A phenylalanine at the end of a helix sat at the heart of the site on this target, a SnoaL-like domain-containing protein. Every structure here was computed, and the effect of each swap was judged from a prediction of the interface rather than measured.

The target sequence: MTMIEEIAASQELKQLVDTYANESDKNNQDYYVNIFTEDCRVRVYFNGELGMDLKNVHDLIAAYKGFGAAKAAFHMNGQQTVAFEDETHATGTCYALAHLVNEKDGADMLTTHAVRYEDRYVRTAAGWRIAAREQYFMFSDTHALGK

The starting binder, a 94-residue minibinder: SGVVSVFLAGIKDPKEKEKAAEVLKEMYRAVKEKFPDAEITLSHVYMNGRFLLMLTIEGVSEEEMKEIMKILEKIMEENPEVAKFARFVALRDN

Predicted starting complex, target first:
């Protein structure tokens, strides 16, 4: 790839992962068909242990809808690093903070998740997509909102 | 080949979660008995005050998927108290 092509693709890949965060905050999991490949593989780890192993985008949508809508959701993506294998294949690491508010016994509870994504990207005719993702919930903290 | 998944989602009550888990284990046994080469994964997550339980079956032909769907639907019909949580996903291609 030329330097200009890598810069353009890197910007598209940042847009891709940021769009995932934006649509997640909207509870728009049906949009994931535009972010992931049909046959994507998503593995989700909690404290280093595999908790979910989702074998396609439709399973991913169903699982994430199954968590239910948070009362409030805020995903903020941080640094992303990308390595290109060729013109249509790349890997990346992306960090995120997720803040979710849910009600429990009449009180709003804030959960903060520290998240790392280890991604594999492929360029399709429709643009770049996530073909594989390892999502690590590195640690979490839950307490009453405002306390 | 294809993938068949059952999701039991949005469960807040631990007693209902235990019943849902029993139903997925029954599905696991019934499918594994008829299709011993199928790869079957059971998992569960508690997050946002809700349980999500999953059973995923892969490594099966389209004909096997049809039989598997009938088995899963029959077990769900026999357990209507769990059916309100159920979502089925089938993806057939390669």
């Amino acid at each position: 790839m030329t330097m200009i092509e890598e810069i353009a693709a890197s910007q598209e890949l940042k847009q891709l992962v940021d769009t995932y965060a934006n649509e997640s905050d909207k509870n728009n999991q049906d949009y994931y068909v535009n972010i992931f490949t049909e046959d994507c593989r998503v593995r989700v780890y909690f404290n280093g242990e595999l908790g979910m192993d989702l074998k396609n985008v439709h399973d991913l949508i169903a699982a994430y809808k199954g968590f239910g809508a948070a009362k409030a959701a805020f995903h903020m993506n941080g640094q992303q690093t990308v390595a290109f294998e060729d013109e249509t294949h790349a890997t990346g690491t992306c960090y995120a903070l997720a803040h979710l508010v849910n009600e429990k016994d009449g009180a709003d509870m804030l959960t903060t998740h520290a998240v790392r994504y280890e991604d594999r990207y492929v360029r399709t005719a429709a643009g770049w997509r996530i073909a594989a993702r390892e999502q690590y919930f590195m640690f979490s903290d839950t307490h009453a909102l405002g306390k | 080949s294809g993938v068949v998944s059952v999701f039991l989602a949005g469960i807040k009550d631990p007693k209902e979660k235990e019943k849902a888990a029993e139903v997925l284990k029954e599905m696991y046994r019934a499918v594994k008995e008829k299709f011993p080469d199928a790869e079957i994964t059971l998992s569960h997550v508690y997050m946002n005050g809700r349980f999500l339980l999953m059973l995923t079956i892969e490594g099966v032909s389209e004909e096997e998927m049809k039989e598997i769907m009938k088995i899963l639907e029959k077990i769900m019909e026999e357990n209507p108290e769990v059916a309100k949580f159920a979502r089925f996903v089938a993806l057939r291609d390669n």

That phenylalanine was the target's F67. Binder residues V45 and M47 rested against it and the target's F46, while binder R50 hydrogen-bonded to the F67 backbone. The binder's first strand laid S5, F7 and A9 along the target helix, from D59 to G66. Its third strand met the target's M52 and K55, and its fourth reached N56 and H58. This starting design served as the first lead.

Swapping binder F to W at position 7 and R to Y at position 50 made the modelled interaction much weaker. F7 had lain against the target's D59, A62 and A63, and R50 had touched G68 besides bonding to F67. The variant could not be placed reliably, so it was only an inference that tryptophan crowded the helix or that tyrosine missed the backbone bond.

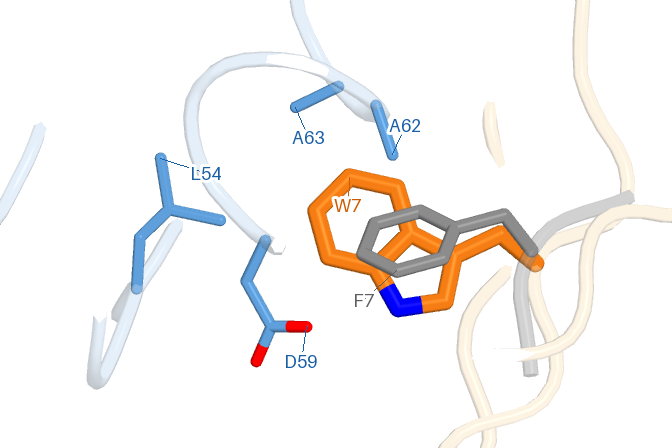
F to W at binder position 7 is shown with the old side chain gray, the new one orange, and target residues L54, D59, A62 and A63 blue. Throughout, dashed lines are the polar contacts of just the one model drawn; the text counts only contacts that most of the models share.

With F to D at position 7 and T to V at position 56, predicted affinity fell sharply. No trustworthy arrangement emerged. Aspartate would have put a negative charge near the target's D59, where a nonpolar ring had been, while valine removed the hydroxyl from a residue touching target K55.

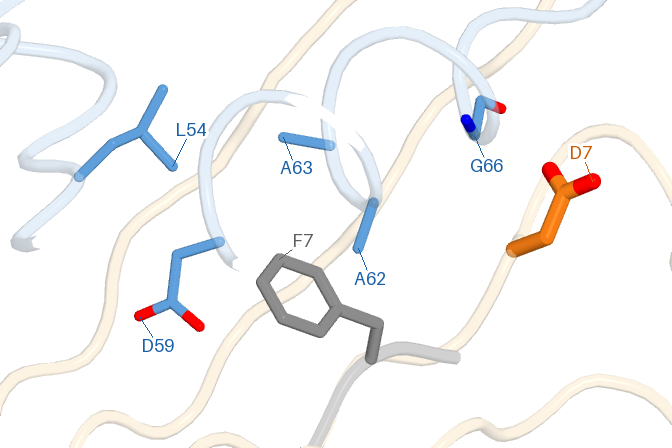
F to D at position 7 is overlaid on the earlier pose, near target D59, A62, A63 and G66.

A design combining F to L at position 7 with R to Y at position 50 came out behind the current lead in the prediction. Its placement was uncertain too, but it lost less than the tryptophan design, which shared Y50. In that background leucine was the milder replacement, perhaps because it fitted more easily against the target's A62 and A63.

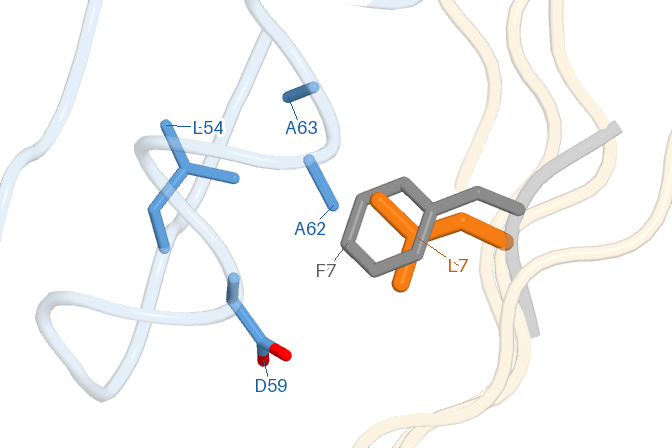
F to L at position 7 appears beside target L54, D59, A62 and A63.

Computed binding went down steeply with F to N at position 7 and V to L at position 89. The old residues had met the target helix, F7 around A62 and V89 at H58, and the new contacts could not be established. A small polar amide plausibly covered the alanine surface poorly, though the longer leucine might also have contributed.

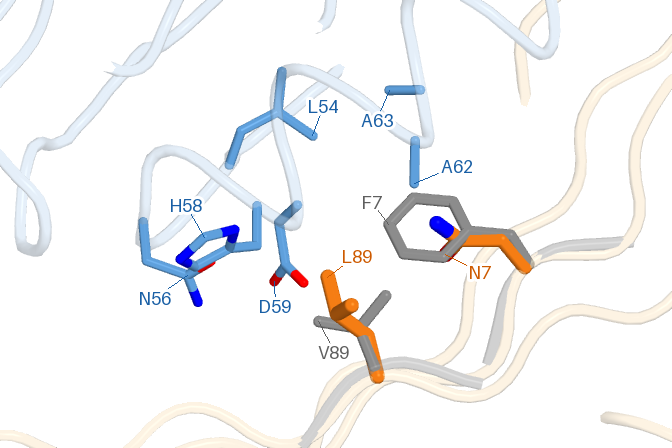
F to N at position 7 and V to L at position 89 are overlaid on the earlier pose, by target H58, D59, A62 and A63.

Pairing V to I at position 3 with F to S at position 7 left the design far behind in the prediction, without a dependable pose. Binder V3 had only grazed the target's K55, N56 and D59, so suspicion fell on the lost ring. Every design replacing F7 had lost ground, although each carried another swap.

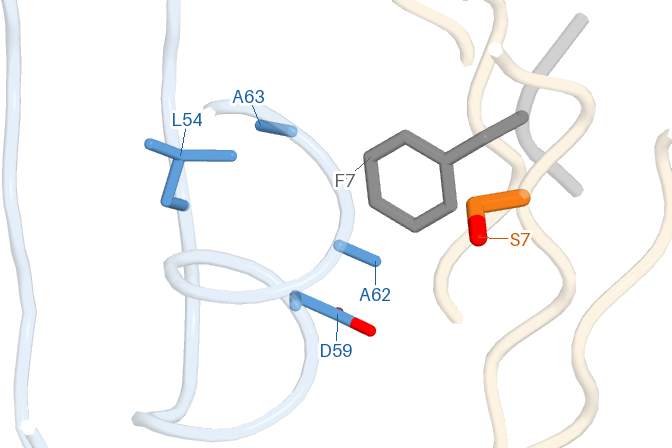
F to S at position 7 is drawn against target L54, D59, A62 and A63.

With K to R at position 34 and L to Y at position 91, the modelled interaction became much stronger. Position 34, on a binder helix, had no lasting target contact before or after. Y91 kept leucine's contacts with the target's N56 and H58 and extended to E38 and D39. A longer ring with a polar tip plausibly suited these polar loops, making it the likelier contributor. Both swaps entered the current lead.

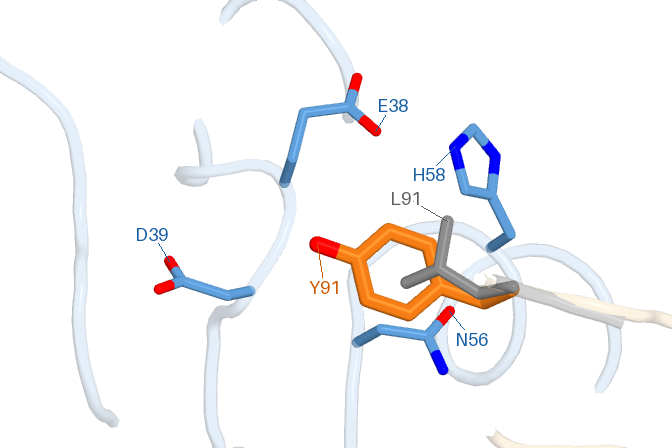
L to Y at position 91 is shown among target E38, D39, N56 and H58.

Changing A to S at position 9 and L to R at position 52 sent predicted affinity far down. Binder A9 had nestled against target G66, and L52 against A63 and F67. The variant found no reliable placement. Both swaps added polarity to close nonpolar contacts, and burying arginine's charge might have been especially costly.

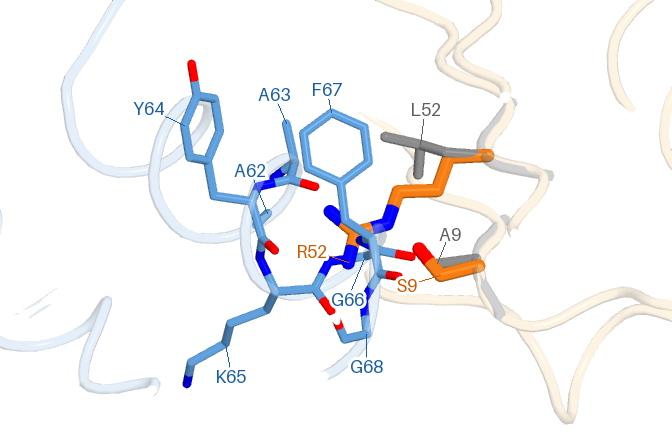
L to R at position 52 and A to S at position 9 are overlaid on the earlier pose, near target A63, G66 and F67.

The design with V to I at position 45 and E to K at position 58 came out far behind in the prediction. Binder V45 had fitted among the target's F46, M52 and F67, and E58 had formed a salt bridge with target K55. With the new pose uncertain, repulsion between lysines and crowding by isoleucine both remained possible causes.

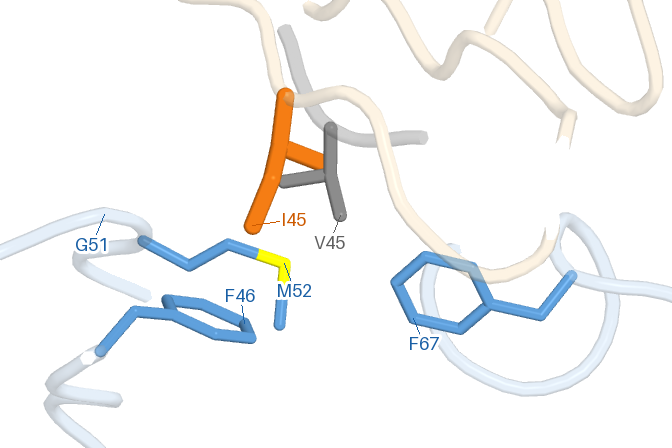
V to I at position 45 appears with target F46, G51, M52 and F67.

After T to D at position 41 and G to F at position 49, computed binding went up. Neither old residue had held a steady contact, nor did D41. F49, however, reached from a binder loop onto the target's N102, K104, M109 and T142, probably covering methionine and the nonpolar stem of lysine. Elsewhere, binder R50 settled against target F67, and binder R87 against A62 and K65. This design became the current lead.

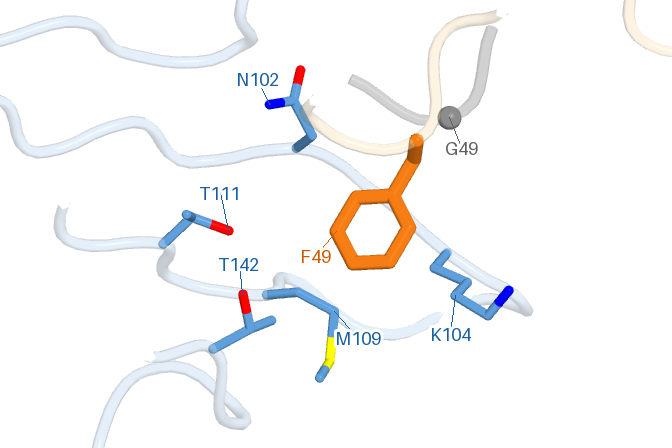
G to F at position 49 is shown by target N102, K104, M109, T111 and T142.

Swapping G to R at position 10 and M to A at position 54 weakened the modelled interaction. Where glycine had just brushed target G66, R10 hydrogen-bonded to the K65 backbone, and binder N48 gained contact with target L100. But A54 no longer reached target M52, and binder R50 lost its bond to the F67 backbone. The losses apparently outweighed the gains.

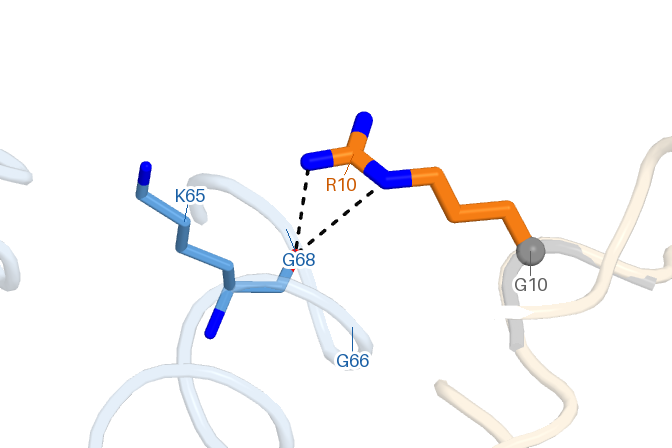
G to R at position 10 is drawn beside target K65, G66 and G68.

With F to Y at position 49 and L to F at position 52, predicted affinity dropped steeply. The variant's position was unresolved. The added hydroxyl might have fitted poorly in the patch around target M109, or the ring at 52 might have been too bulky between target A63 and F67.

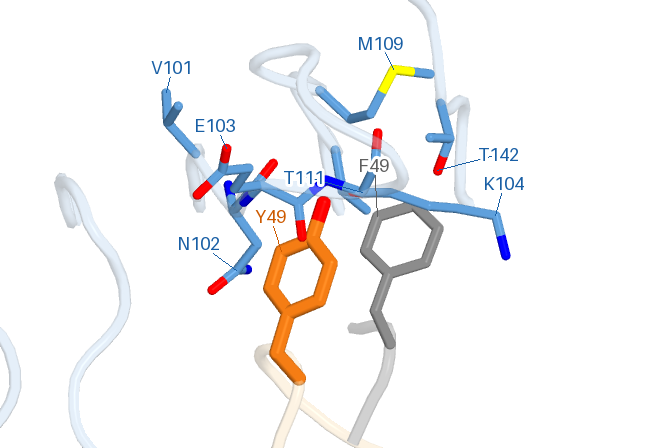
F to Y at position 49 is overlaid on the earlier pose, near target N102, K104, M109 and T142.

F to Y at position 49, this time with E to L at position 58, also finished far behind in the prediction and lacked a credible pose. Leucine could not preserve the salt bridge to target K55. Tyrosine was common to both setbacks, but each partner swap offered its own explanation.

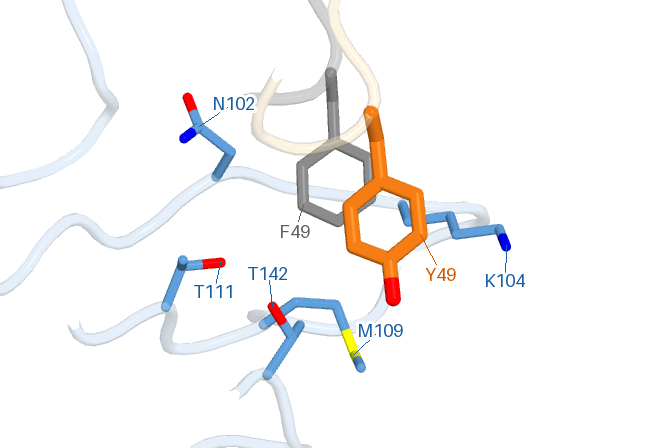
F to Y at position 49 appears among target N102, K104, M109, T111 and T142.

Combining S to Y at position 5 with F to E at position 49 lowered computed binding greatly. No reliable contacts could be read. Tyrosine might have been too large where serine had hydrogen-bonded to target D59, and glutamate offered little nonpolar surface for target M109, even with the positive K104 nearby.

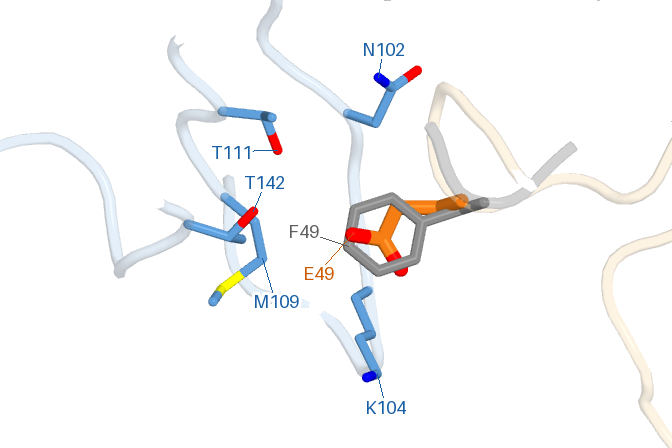
F to E at position 49 is shown with target N102, K104, M109, T111 and T142.

Swapping N to R at position 48 and R to S at position 50 left predicted affinity essentially unchanged. Position 48 traded a hydrogen bond with target H113 for one with the G68 backbone. S50 only skimmed target F67, giving up arginine's bonds to that backbone and N102. The relocated arginine might have compensated, but neither swap was kept.

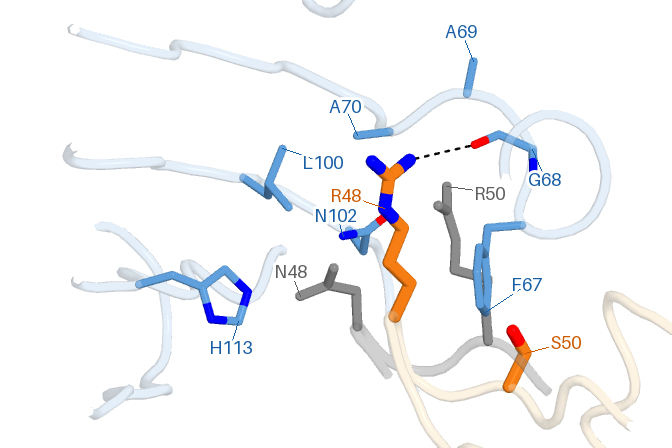
N to R at position 48 and R to S at position 50 are drawn near target F67, G68, N102 and H113.

With S to T at position 5 and M to Q at position 54, the design came out ahead in the prediction. T5 kept the hydrogen bond to target D59 and also pressed against it. Q54 exchanged methionine's contact with target M52 for a hydrogen bond to the D53 backbone, a reach alanine had lacked. Binder L52 picked up M52, and binder R87 met G66 and shed its close like-charge approach to K65, while binder V3 lost touch with K55. Either swap could have helped, and both joined the current lead.

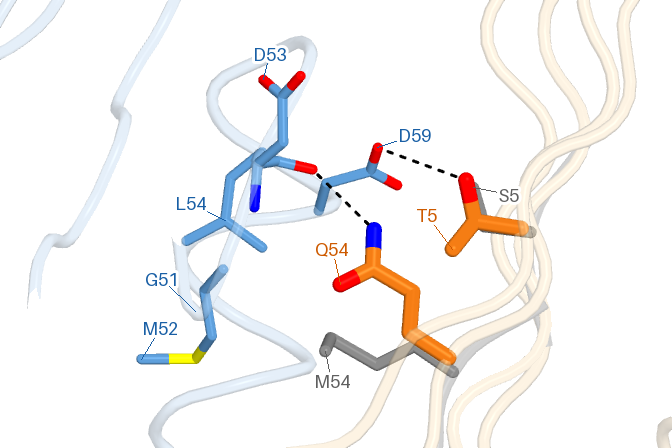
M to Q at position 54 and S to T at position 5 appear beside target M52, D53 and D59.

Changing F to I at position 49 and V to F at position 89 made the modelled interaction much weaker, with no dependable placement. Branched isoleucine might have covered the target's M109 patch less well than a flat ring, and phenylalanine might have crowded target H58.

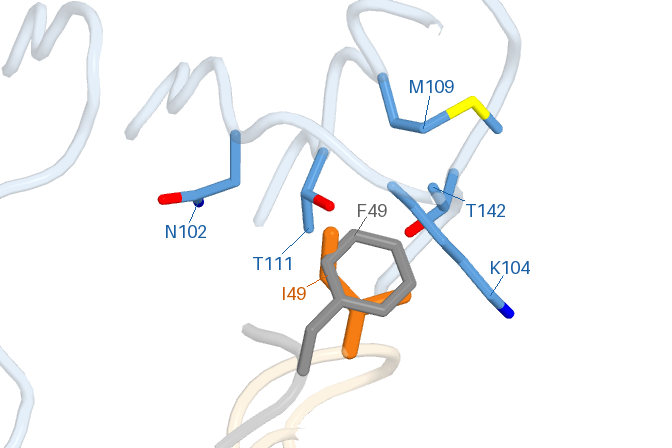
F to I at position 49 is shown against target N102, K104, M109, T111 and T142.

The best design overall therefore carried T5, R34, D41, F49, Q54 and Y91. It stood far ahead of the start in the prediction, with a confidently modelled interface.

Its sequence: SGVVTVFLAGIKDPKEKEKAAEVLKEMYRAVKERFPDAEIDLSHVYMNFRFLLQLTIEGVSEEEMKEIMKILEKIMEENPEVAKFARFVAYRDN

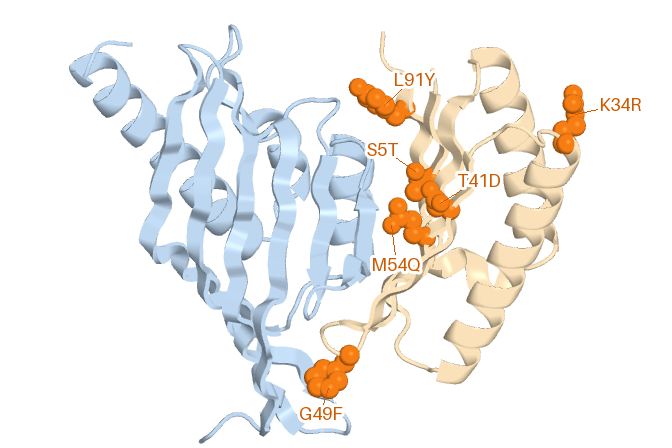
The whole final complex is shown with the target pale blue, the binder pale orange, and side chains differing from the start as orange spheres.

For this target, the predictions favored a nonpolar center, with binder V45, M47 and L52 covering the target's F46, M52 and F67, and binder F7 and a small A9 lying along the helix. At the edges they favored rings: phenylalanine at 49 for the M109 patch and tyrosine at 91 for E38, N56 and H58. The preferred polar residues each had target partners: T5 with D59, Q54 with the D53 backbone, E58 with K55, and R50 with N102 and the backbone of F67 and A69.

The predictions disfavored designs that replaced binder F7 or F49, removed the negative charge at 58, put charge or bulk at 52, enlarged 45 or 89, or cut 54 down to alanine. Because the swaps came in pairs, these preferences remained inferences, best supported at positions 7 and 49, where several different replacements pointed the same way.